User: The target is adenosylcobinamide kinase from Desulfomicrobiaceae: MVELILGGAASGKSRFAVERLLSFPHPVFLATGKAHDLGFREQIEAHRRERPEHLPVVECGVHLAAALRSLQGTSVLVESLDFWAFAALDAGVWSAESAALMDVVENWRQGRLLMVSQEMGLSPLVMDAGARRLARALGGLHQKLAAVCQHVYLVVAGLPQTLK

The starting nanobody is: QVQLVESGGRLVQTGGSLRLSCAASGDTSGIDVMGWFRQAPGKEREFVAAIHREFGFTYYADSVAGRFTISRDNAKNTVALQMNSLKPEDTAIYYCAAGRLVLRLDQADYWGQGTQVTVSS

Structure prediction before any mutation:
């Protein structure tokens, strides 16, 4: 089961995603940057008292697809596609890494895959050229992902809305 | 067959540091991930850290993130766990584990015999 969780900055998308991850067996947090350490620790600690299973945290850099392949059969939260896309574009590997991600997602058979990403298309008025390039790359990827995901959520003001 | 041999466990004071090592020997062709579990007295064995041999992805339990660092030396088929800012709750037998993935007990194909780490107050 593969899910896409979209939202703007400070939308509550990460909190919703973590709550959802921790309801599934064998949770793994996959960080695409170094922002894995802050607010979610308190939420995870509360769940640890109810479920003593530890939550592994993985840092993958630009190699998101390879990291996901090694995690098949687990419940994985990717936080986040926008950080990963920025890094992959900067490193010049976007086309290869985005195609590899689509292959992994299309063949995700067991466990849950939750992917958090920023919805950038609803605020186009104040962006530099780099932000526009990222927004176009992510928007294209989101359309491809939404076509194959079983569930798509948009989180606004802390409230998840089902799009699919 | 794979054999895993741990070393480096000892007594250290709170706030101290310790480096564990694990050497793998034999046919390691089926091993993608090597890592560490620990078992404190009266508790179940729990995941600590792991590293992917090919890609170098690091996996950490949330309880040790920021304090422990796992590293690899593929030429020697070894992994090392640098443990900093040690606390009494880190006292445990530390076991090396290896397999396709080793984030849970049921995923590890191979285990070492363990090395004792004791953190005094």
């Amino acid at each position: 089961m593969v899910e896409l969780i979209l939202g703007g900055a400070a939308s509550g998308k990460s909190r919703f995603a973590v709550e959802r991850l921790l309801s599934f067996p064998h949770p793994v947090f996959l960080a695409t940057g170094k922002a894995h350490d802050l607010g979610f620790r308190e939420q995870i600690e509360a769940h640890r008292r109810e479920r003593p299973e530890h939550l592994p945290v993985v840092e993958c850099g630009v190699h998101l697809a390879a990291a996901l392949r090694s995690l098949q059969g687990t419940s994985v939260l990717v936080e986040s596609l926008d950080f990963w896309a920025f890094a992959a574009l900067d490193a010049g590997v976007w086309s290869a890494e985005s195609a590899a991600l689509m292959d992994v997602v299309e063949n995700w058979r067991q466990g849950r895959l939750l992917m958090v990403s920023q919805e950038m298309g609803l605020s186009p008025l104040v962006m530099d050229a780099g932000a526009r390039r990222l927004a176009r790359a992510l928007g294209g990827l989101h359309q491809k992902l939404a076509a194959v995901c079983q569930h798509v959520y948009l989180v606004v003001a802390g409230l998840p809305q089902t799009l699919k | 067959q794979v054999q895993l041999v741990e070393s480096g466990g000892r007594l250290v004071q709170t706030g101290g540091s310790l480096r564990l090592s694990c050497a793998a020997s034999g046919d390691t062709s089926g091993i993608d991930v090597m890592g560490w579990f620990r078992q404190a007295p009266g508790k179940e064995r729990e995941f600590v850290a792991a590293i992917h041999r090919e890609f170098g992805f690091t996996y950490y339990a949330d309880s040790v993130a920021g304090r422990f660092t796992i590293s690899r030396d593929n030429a020697k088929n070894t992994v090392a766990l640098q443990m900093n800012s040690l606390k009494p709750e880190d006292t445990a037998i530390y076991y090396c584990a290896a397999g396709r993935l080793v984030l849970r007990l049921d995923q590890a194909d191979y285990w070492g015999q363990g090395t004792q780490v004791t953190v005094s107050s």

Where do they meet?

Model: The binder's CDR2 and adjoining framework pair backbone to backbone with the target strand around Val57 to Glu59. Binder Phe55 and Phe57 reach toward the helix bearing target Ala66 and Ala67, while CDR3 touches target His26, Pro56, Ser70 and Leu71. Numbering runs sequentially along each chain, not by an antibody scheme. All structures and binding changes here come from computer predictions of each variant's interface, not from measurements.

User: What happens with binder Leu101 to Asp and Arg104 to Leu?

Model: Predicted affinity falls. In the starting design, Leu101 lies against target Ser70 and Leu71, and Arg104 against target His26. The mutant cannot be placed reliably, so its contacts are unknown. A charge beside the target's leucine may be costly, but either replacement could be responsible.

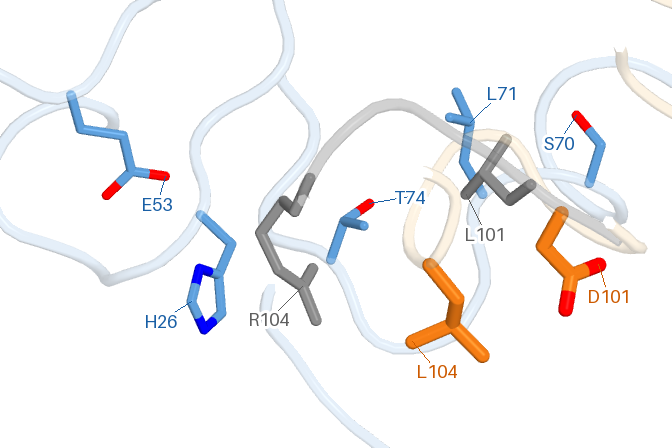
Leu101 to Asp and Arg104 to Leu, overlaid on the earlier pose near target His26, Ser70 and Leu71, with old side chains gray, new ones orange and target residues blue. Only one of the repeated predictions is pictured each time, with dashes for its possible hydrogen bonds; the discussion ignores those that don't recur across predictions.

User: And binder Leu103 to Arg?

Model: It brings a large fall in predicted affinity. Leu103 rests on target Pro56, and with arginine no dependable binding mode emerges. A long, charged side chain probably suits this nonpolar patch poorly.

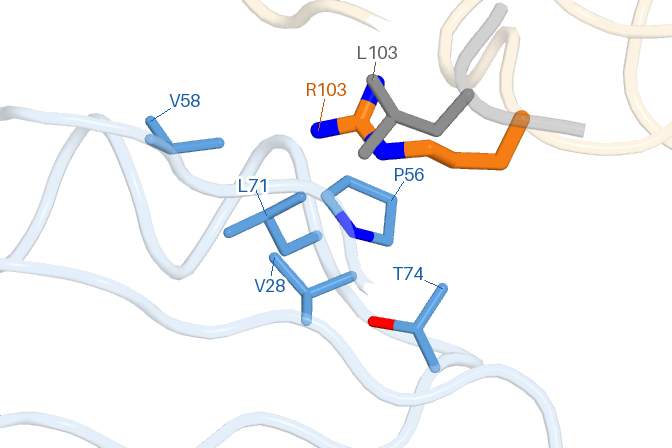
Leu103 to Arg, with target Val28, Pro56 and Val58.

User: What about His52 to Gln, Phe57 to Ile, Thr58 to Glu and Arg104 to Phe in the binder?

Model: Predicted affinity falls, and the mutant's placement is uncertain. His52 only grazes target Ser70, but Phe57 covers target Cys60, His63, Ala66 and Ala67, and Thr58 pairs with the backbone of target Glu59. Losing the ring or adding an acid beside that glutamate could hurt, as could disturbing the contact of Arg104 with target His26.

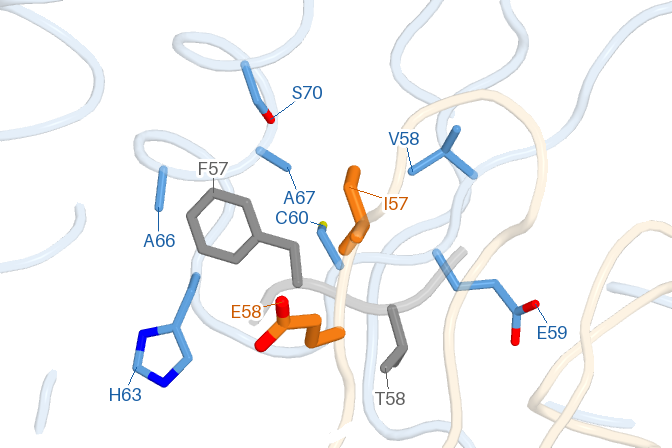
Phe57 to Ile and Thr58 to Glu, with target Glu59, Cys60, His63 and Ala67.

User: Suppose the binder takes Phe55 to Tyr and Tyr59 to Ser.

Model: Predicted affinity rises sharply, and this becomes the working design. Tyr55 keeps the contact with target Ala66. Ser59 still touches target Val58, but trades the tyrosine's hydrogen bond to target Ser70 for one to the backbone of target Val57. Binder Leu103 gains target Val58, while binder Tyr60 loses its backbone bond to target Val57 and binder Leu101 eases off target Leu71. The smaller serine may let the surfaces settle together, though this mutant cannot separate the two replacements.

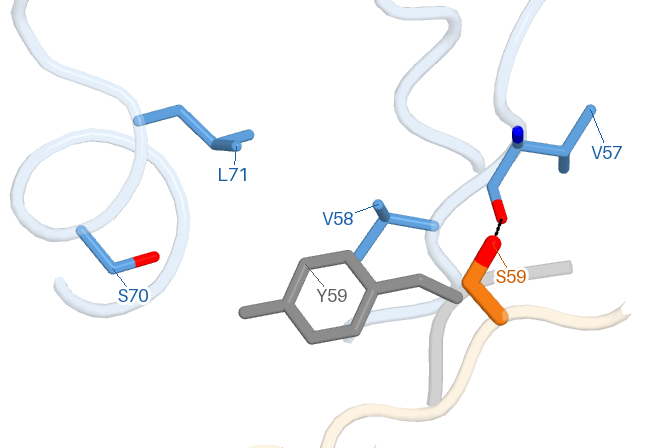
Tyr59 to Ser, with target Val57, Val58, Ser70 and Leu71.

User: From there, how do binder Tyr55 to Thr, Phe57 to His, Ser59 to Asn and Leu103 to Met fare?

Model: Predicted affinity falls steeply, with no trustworthy pose. Tyr55 and Phe57 cover the target helix, Ser59 meets the strand, and Leu103 sits on target Val28, Pro56 and Val58. Smaller or more polar groups at 55 and 57 may weaken the packing, but no single replacement can be blamed.

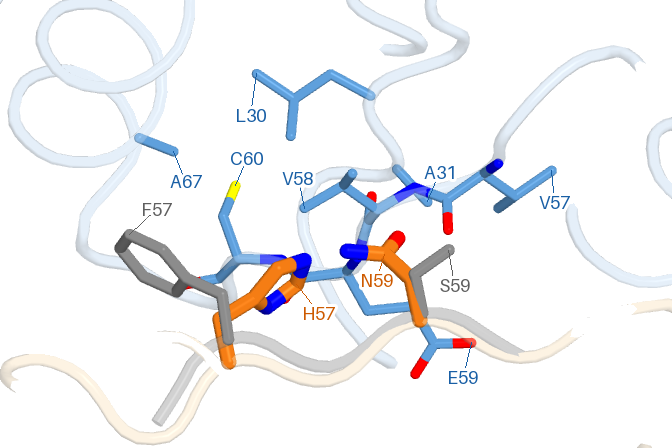
Phe57 to His and Ser59 to Asn, overlaid on the earlier pose near target Val57, Val58, Cys60 and Ala67.

User: What do binder Val33 to Ala, Thr58 to Lys, Leu101 to Gln and Val102 to Ile do?

Model: Together they raise predicted affinity, and all four enter the working design. Gln101 turns a glancing contact into a hydrogen bond with the backbone of target Ser70. Lys58 keeps the backbone pairing with target Glu59; its charge may suit that neighbor, although no salt bridge appears. Positions 33 and 102 have no lasting target contact before or after.

Elsewhere, binder Tyr60 regains its bond to target Val57 as binder Ser59 loses its own, and binder Leu103 leaves target Val58. Binder Ala61 and Asp62 pick up target His54 and Ile44, respectively. The credit cannot be divided among the replacements.

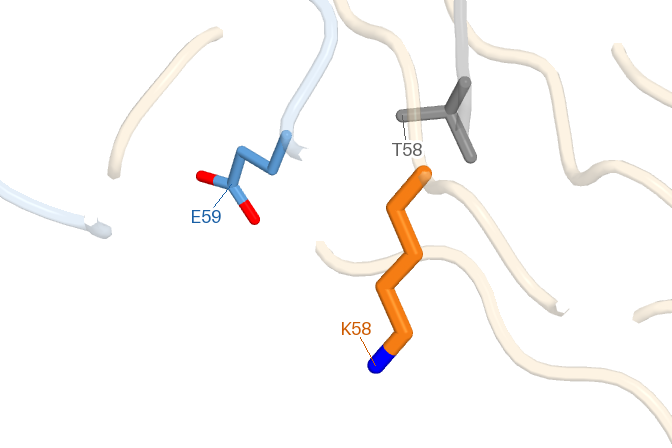
Thr58 to Lys, with target Glu59.

User: And binder His52 to Asp?

Model: Predicted affinity rises, so Asp52 joins the working design. Neither residue holds a contact with the target here. However, binder Tyr55 now also touches target His63, and binder Asp62 gains a hydrogen bond to target Arg41. The effect seems indirect, perhaps through the shape of CDR2.

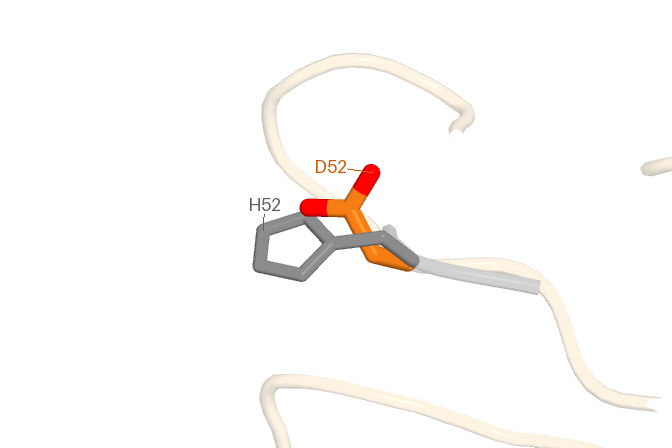
His52 to Asp, with no target residue close enough to be drawn.

User: What follows from binder Phe57 to Lys?

Model: A steep fall in predicted affinity follows. The ring spans target Cys60, His63, Ala66 and Ala67, whereas the lysine mutant finds no clear pose. A flexible, charged chain is probably a poor substitute for a flat face on this largely nonpolar surface.

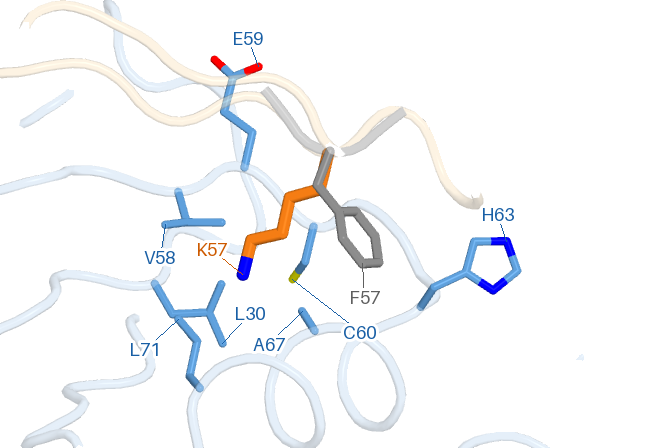
Phe57 to Lys, overlaid on the earlier pose near target Cys60, His63 and Ala67.

User: How about Tyr55 to Asp, Lys58 to Trp, Gln101 to Leu and Leu103 to Phe in the binder?

Model: Predicted affinity falls a long way, and the new contacts cannot be established. The mutant removes the ring on target His63 and Ala66 and the amide that bonds to target Ser70. It also adds bulk beside target Glu59 and Pro56. Any of these could contribute.

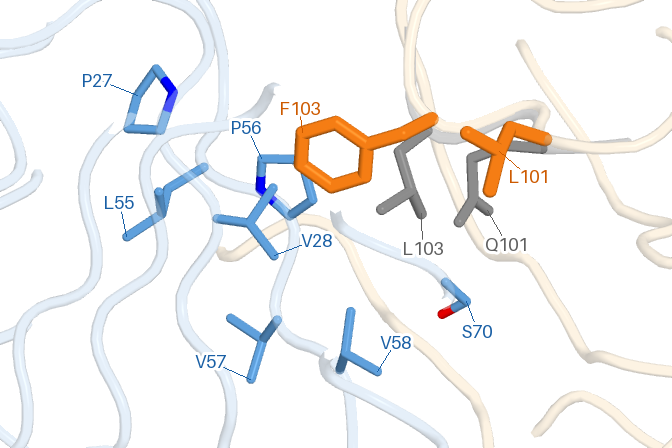
Leu103 to Phe and Gln101 to Leu, overlaid on the earlier pose near target Val28, Pro56 and Ser70.

User: And binder Tyr55 to His, Phe57 to Val, Lys58 to His and Arg104 to Thr?

Model: The fall in predicted affinity is large, and the pose is unresolved. Both side chains on the target helix shrink. Threonine is also probably too short to keep the hydrogen bond that Arg104 makes to target His26 in the working design.

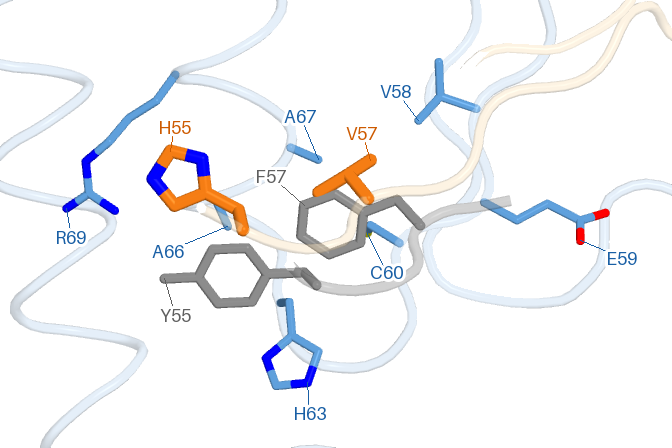
Phe57 to Val and Tyr55 to His, with target Cys60, His63, Ala66 and Ala67.

User: What if the binder gets Tyr55 to Leu, Phe57 to Val, Lys58 to His and Ser59 to Leu?

Model: Predicted affinity falls heavily, without a reliable placement. Leucine and valine keep 55 and 57 nonpolar, yet may not cover the target helix as the rings do. Leu59 might also crowd target Val58, so the cause stays open.

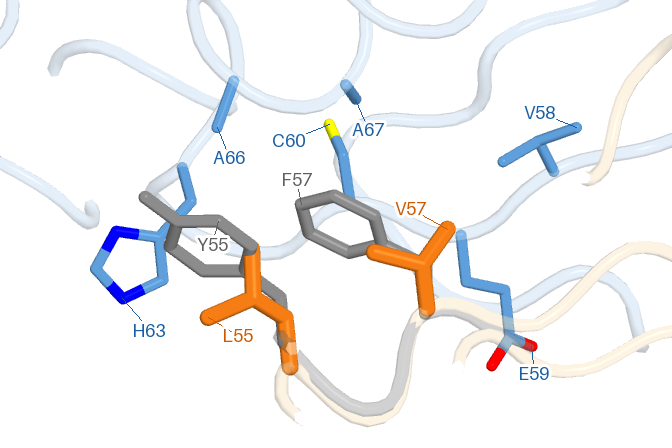
Phe57 to Val and Tyr55 to Leu, overlaid on the earlier pose near target Cys60, His63, Ala66 and Ala67.

User: What about binder Lys58 to Thr and Ser59 to Tyr?

Model: Restoring these starting residues makes predicted affinity fall sharply. Tyr59 touches target Val58 and recovers its hydrogen bond to target Ser70. But Thr58 only brushes the strand, without the backbone bond to target Glu59, and binder Leu103 loses target Val28.

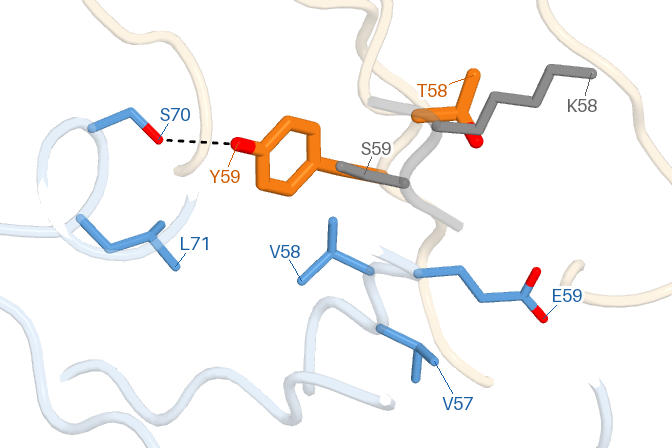
Ser59 to Tyr and Lys58 to Thr, with target Val58, Glu59 and Ser70.

User: And binder Ser59 to Tyr alone?

Model: By itself it causes a large fall in predicted affinity. Tyr59 again bonds to target Ser70, yet binder Lys58 loses its pairing with target Glu59, and binder Leu103 leaves target Val28. The bulky ring seems to prop the surfaces apart, costing more than its hydrogen bond returns. This suggests that serine contributed to the earlier gain.

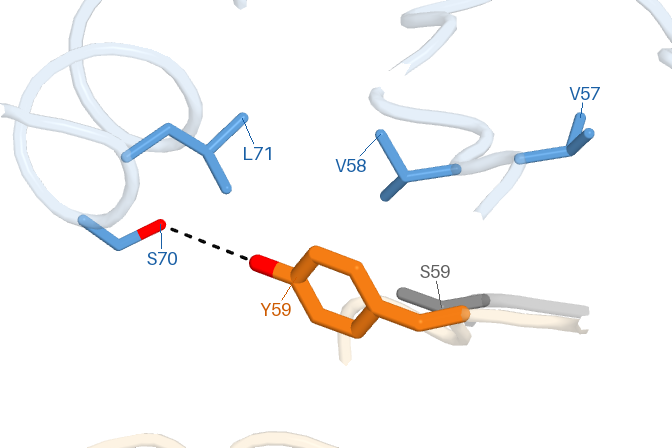
Ser59 to Tyr, with target Val57, Val58, Ser70 and Leu71.

User: How do binder Tyr55 to Gln, Phe57 to Tyr, Lys58 to Asn and Arg104 to Ile compare?

Model: Predicted affinity falls markedly, leaving no credible pose. Tyr57 keeps a ring but may bury a hydroxyl near target Cys60 and Ala67. The ring on target His63 and Ala66 and the arginine on target His26 disappear too, so tyrosine at 57 cannot be judged separately.

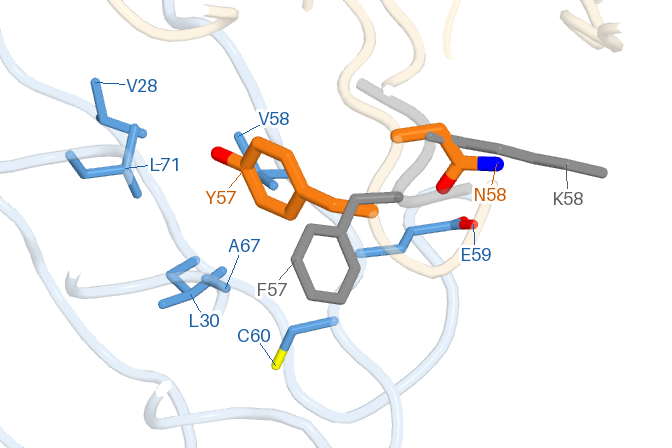
Phe57 to Tyr and Lys58 to Asn, overlaid on the earlier pose near target Glu59, Cys60 and Ala67.

User: What comes of binder Arg53 to Val, Tyr55 to Phe, Ser59 to Tyr and Arg104 to Leu?

Model: There is a large fall in predicted affinity. Position 53 stays clear of the target, and Phe55 retains target His63 and Ala66. Tyr59 shifts from target Val58 to His54 and Pro56, which binder Glu46 and Phe47 respectively lose. Leu104 gives up target His26. Binder Asp62 gains a salt bridge with target Arg41, apparently too little to compensate. The result again fits trouble with bulk at 59, though other replacements may add to it.

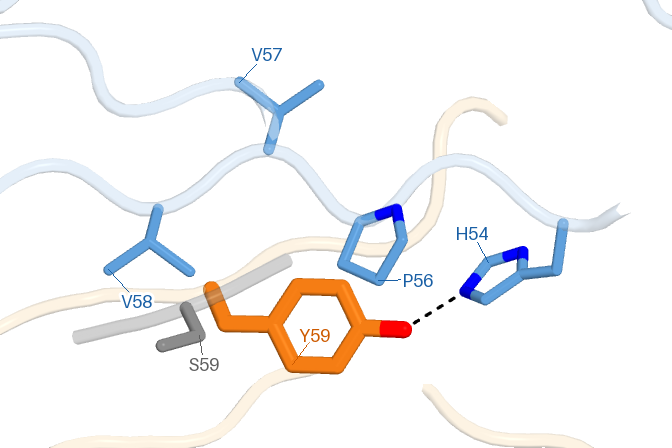
Ser59 to Tyr, with target His54, Pro56, Val57 and Val58.

User: And binder Leu103 to Phe on its own?

Model: Predicted affinity falls substantially. The ring keeps target Pro56 but exchanges target Val28 for Leu71 and Thr74. Binder Ser59 regains its bond to target Val57, while binder Glu46 and Phe47 lose target His54 and Pro56. The larger side chain appears to displace the framework, so being nonpolar is not enough here.

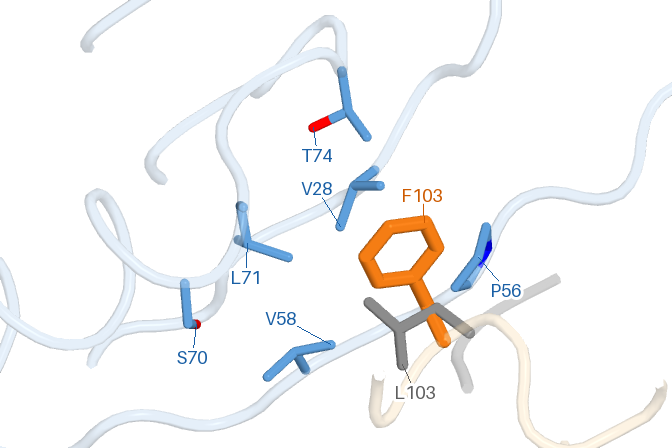
Leu103 to Phe, with target Val28, Pro56, Leu71 and Thr74.

User: What about binder Tyr55 to Asn, Lys58 to Trp, Ser59 to Tyr and Arg104 to Ser?

Model: Predicted affinity falls far below that of the working design, and the binder's position is uncertain. Tyr59, already costly alone, might be enough to explain it. The shorter residues at 55 and 104 may also give up target His63, Ala66 and His26.

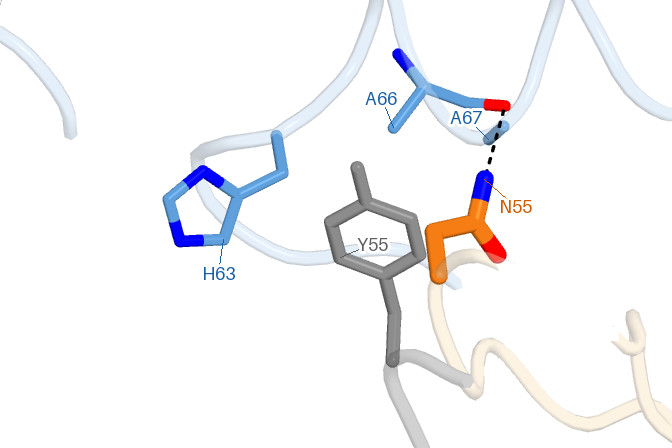
Tyr55 to Asn, with target His63, Ala66 and Ala67.

User: And binder Tyr55 to Asn alone?

Model: Predicted affinity falls, though less severely. Asn55 loses target His63 and Ala66 without finding another partner, and binder Asp62 stops packing against target Leu55. The short amide apparently cannot reach the surface that a ring covers.

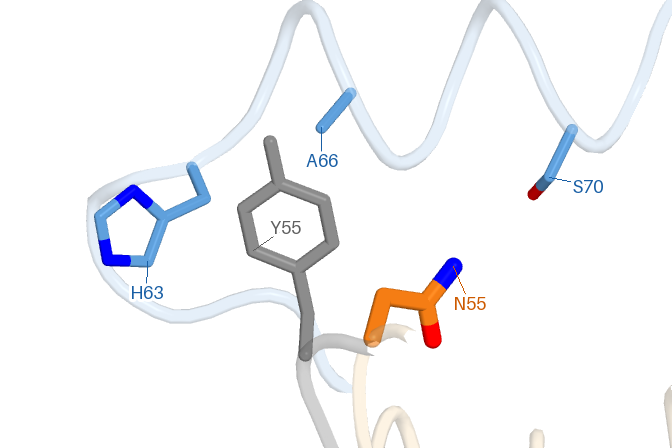
Tyr55 to Asn, with target His63, Ala66 and Ser70.

User: Which design comes out best?

Model: The working design completed by His52 to Asp, which also carries Val33 to Ala, Phe55 to Tyr, Thr58 to Lys, Tyr59 to Ser, Leu101 to Gln and Val102 to Ile. Its predicted affinity is far above the starting design's, and its interface is modelled with confidence.

Its sequence is: QVQLVESGGRLVQTGGSLRLSCAASGDTSGIDAMGWFRQAPGKEREFVAAIDREYGFKSYADSVAGRFTISRDNAKNTVALQMNSLKPEDTAIYYCAAGRQILRLDQADYWGQGTQVTVSS

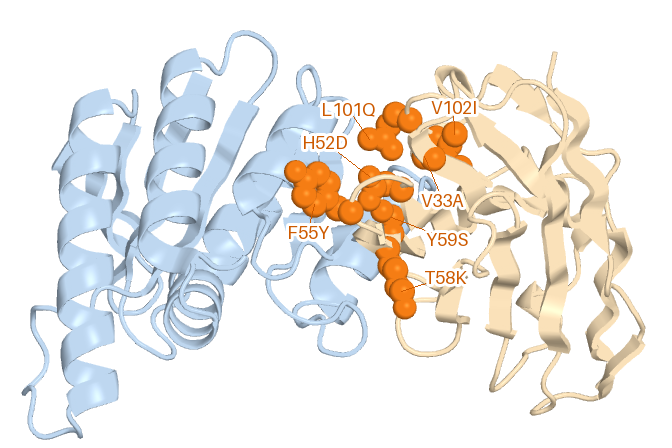
The whole final complex, with the target pale blue, the binder pale orange and side chains that differ from the start as orange spheres.

User: So what does this target want from a binder?

Model: The predictions favor close strand pairing flanked by well-fitted nonpolar side chains. The backbones of binder Lys58, Tyr60 and Asp62 pair with target Glu59, Val57 and Leu55, with a small serine at binder position 59. On the target helix, they favor phenylalanine at binder position 57 and an aromatic ring at 55. Over target Val28 and Pro56, they favor leucine at binder position 103.

Polar contacts surround this core: binder Gln101 with target Ser70, binder Arg104 with target His26, binder Glu46 and Ser63 with target His54, and a salt bridge from binder Asp62 to target Arg48. None of these is tested alone. Aspartate is favored at binder position 52, seemingly indirectly.

In the binder, the predictions argue against a positive charge at 57 or 103, a bulky ring at 59 or 103, and a short polar side chain at 55.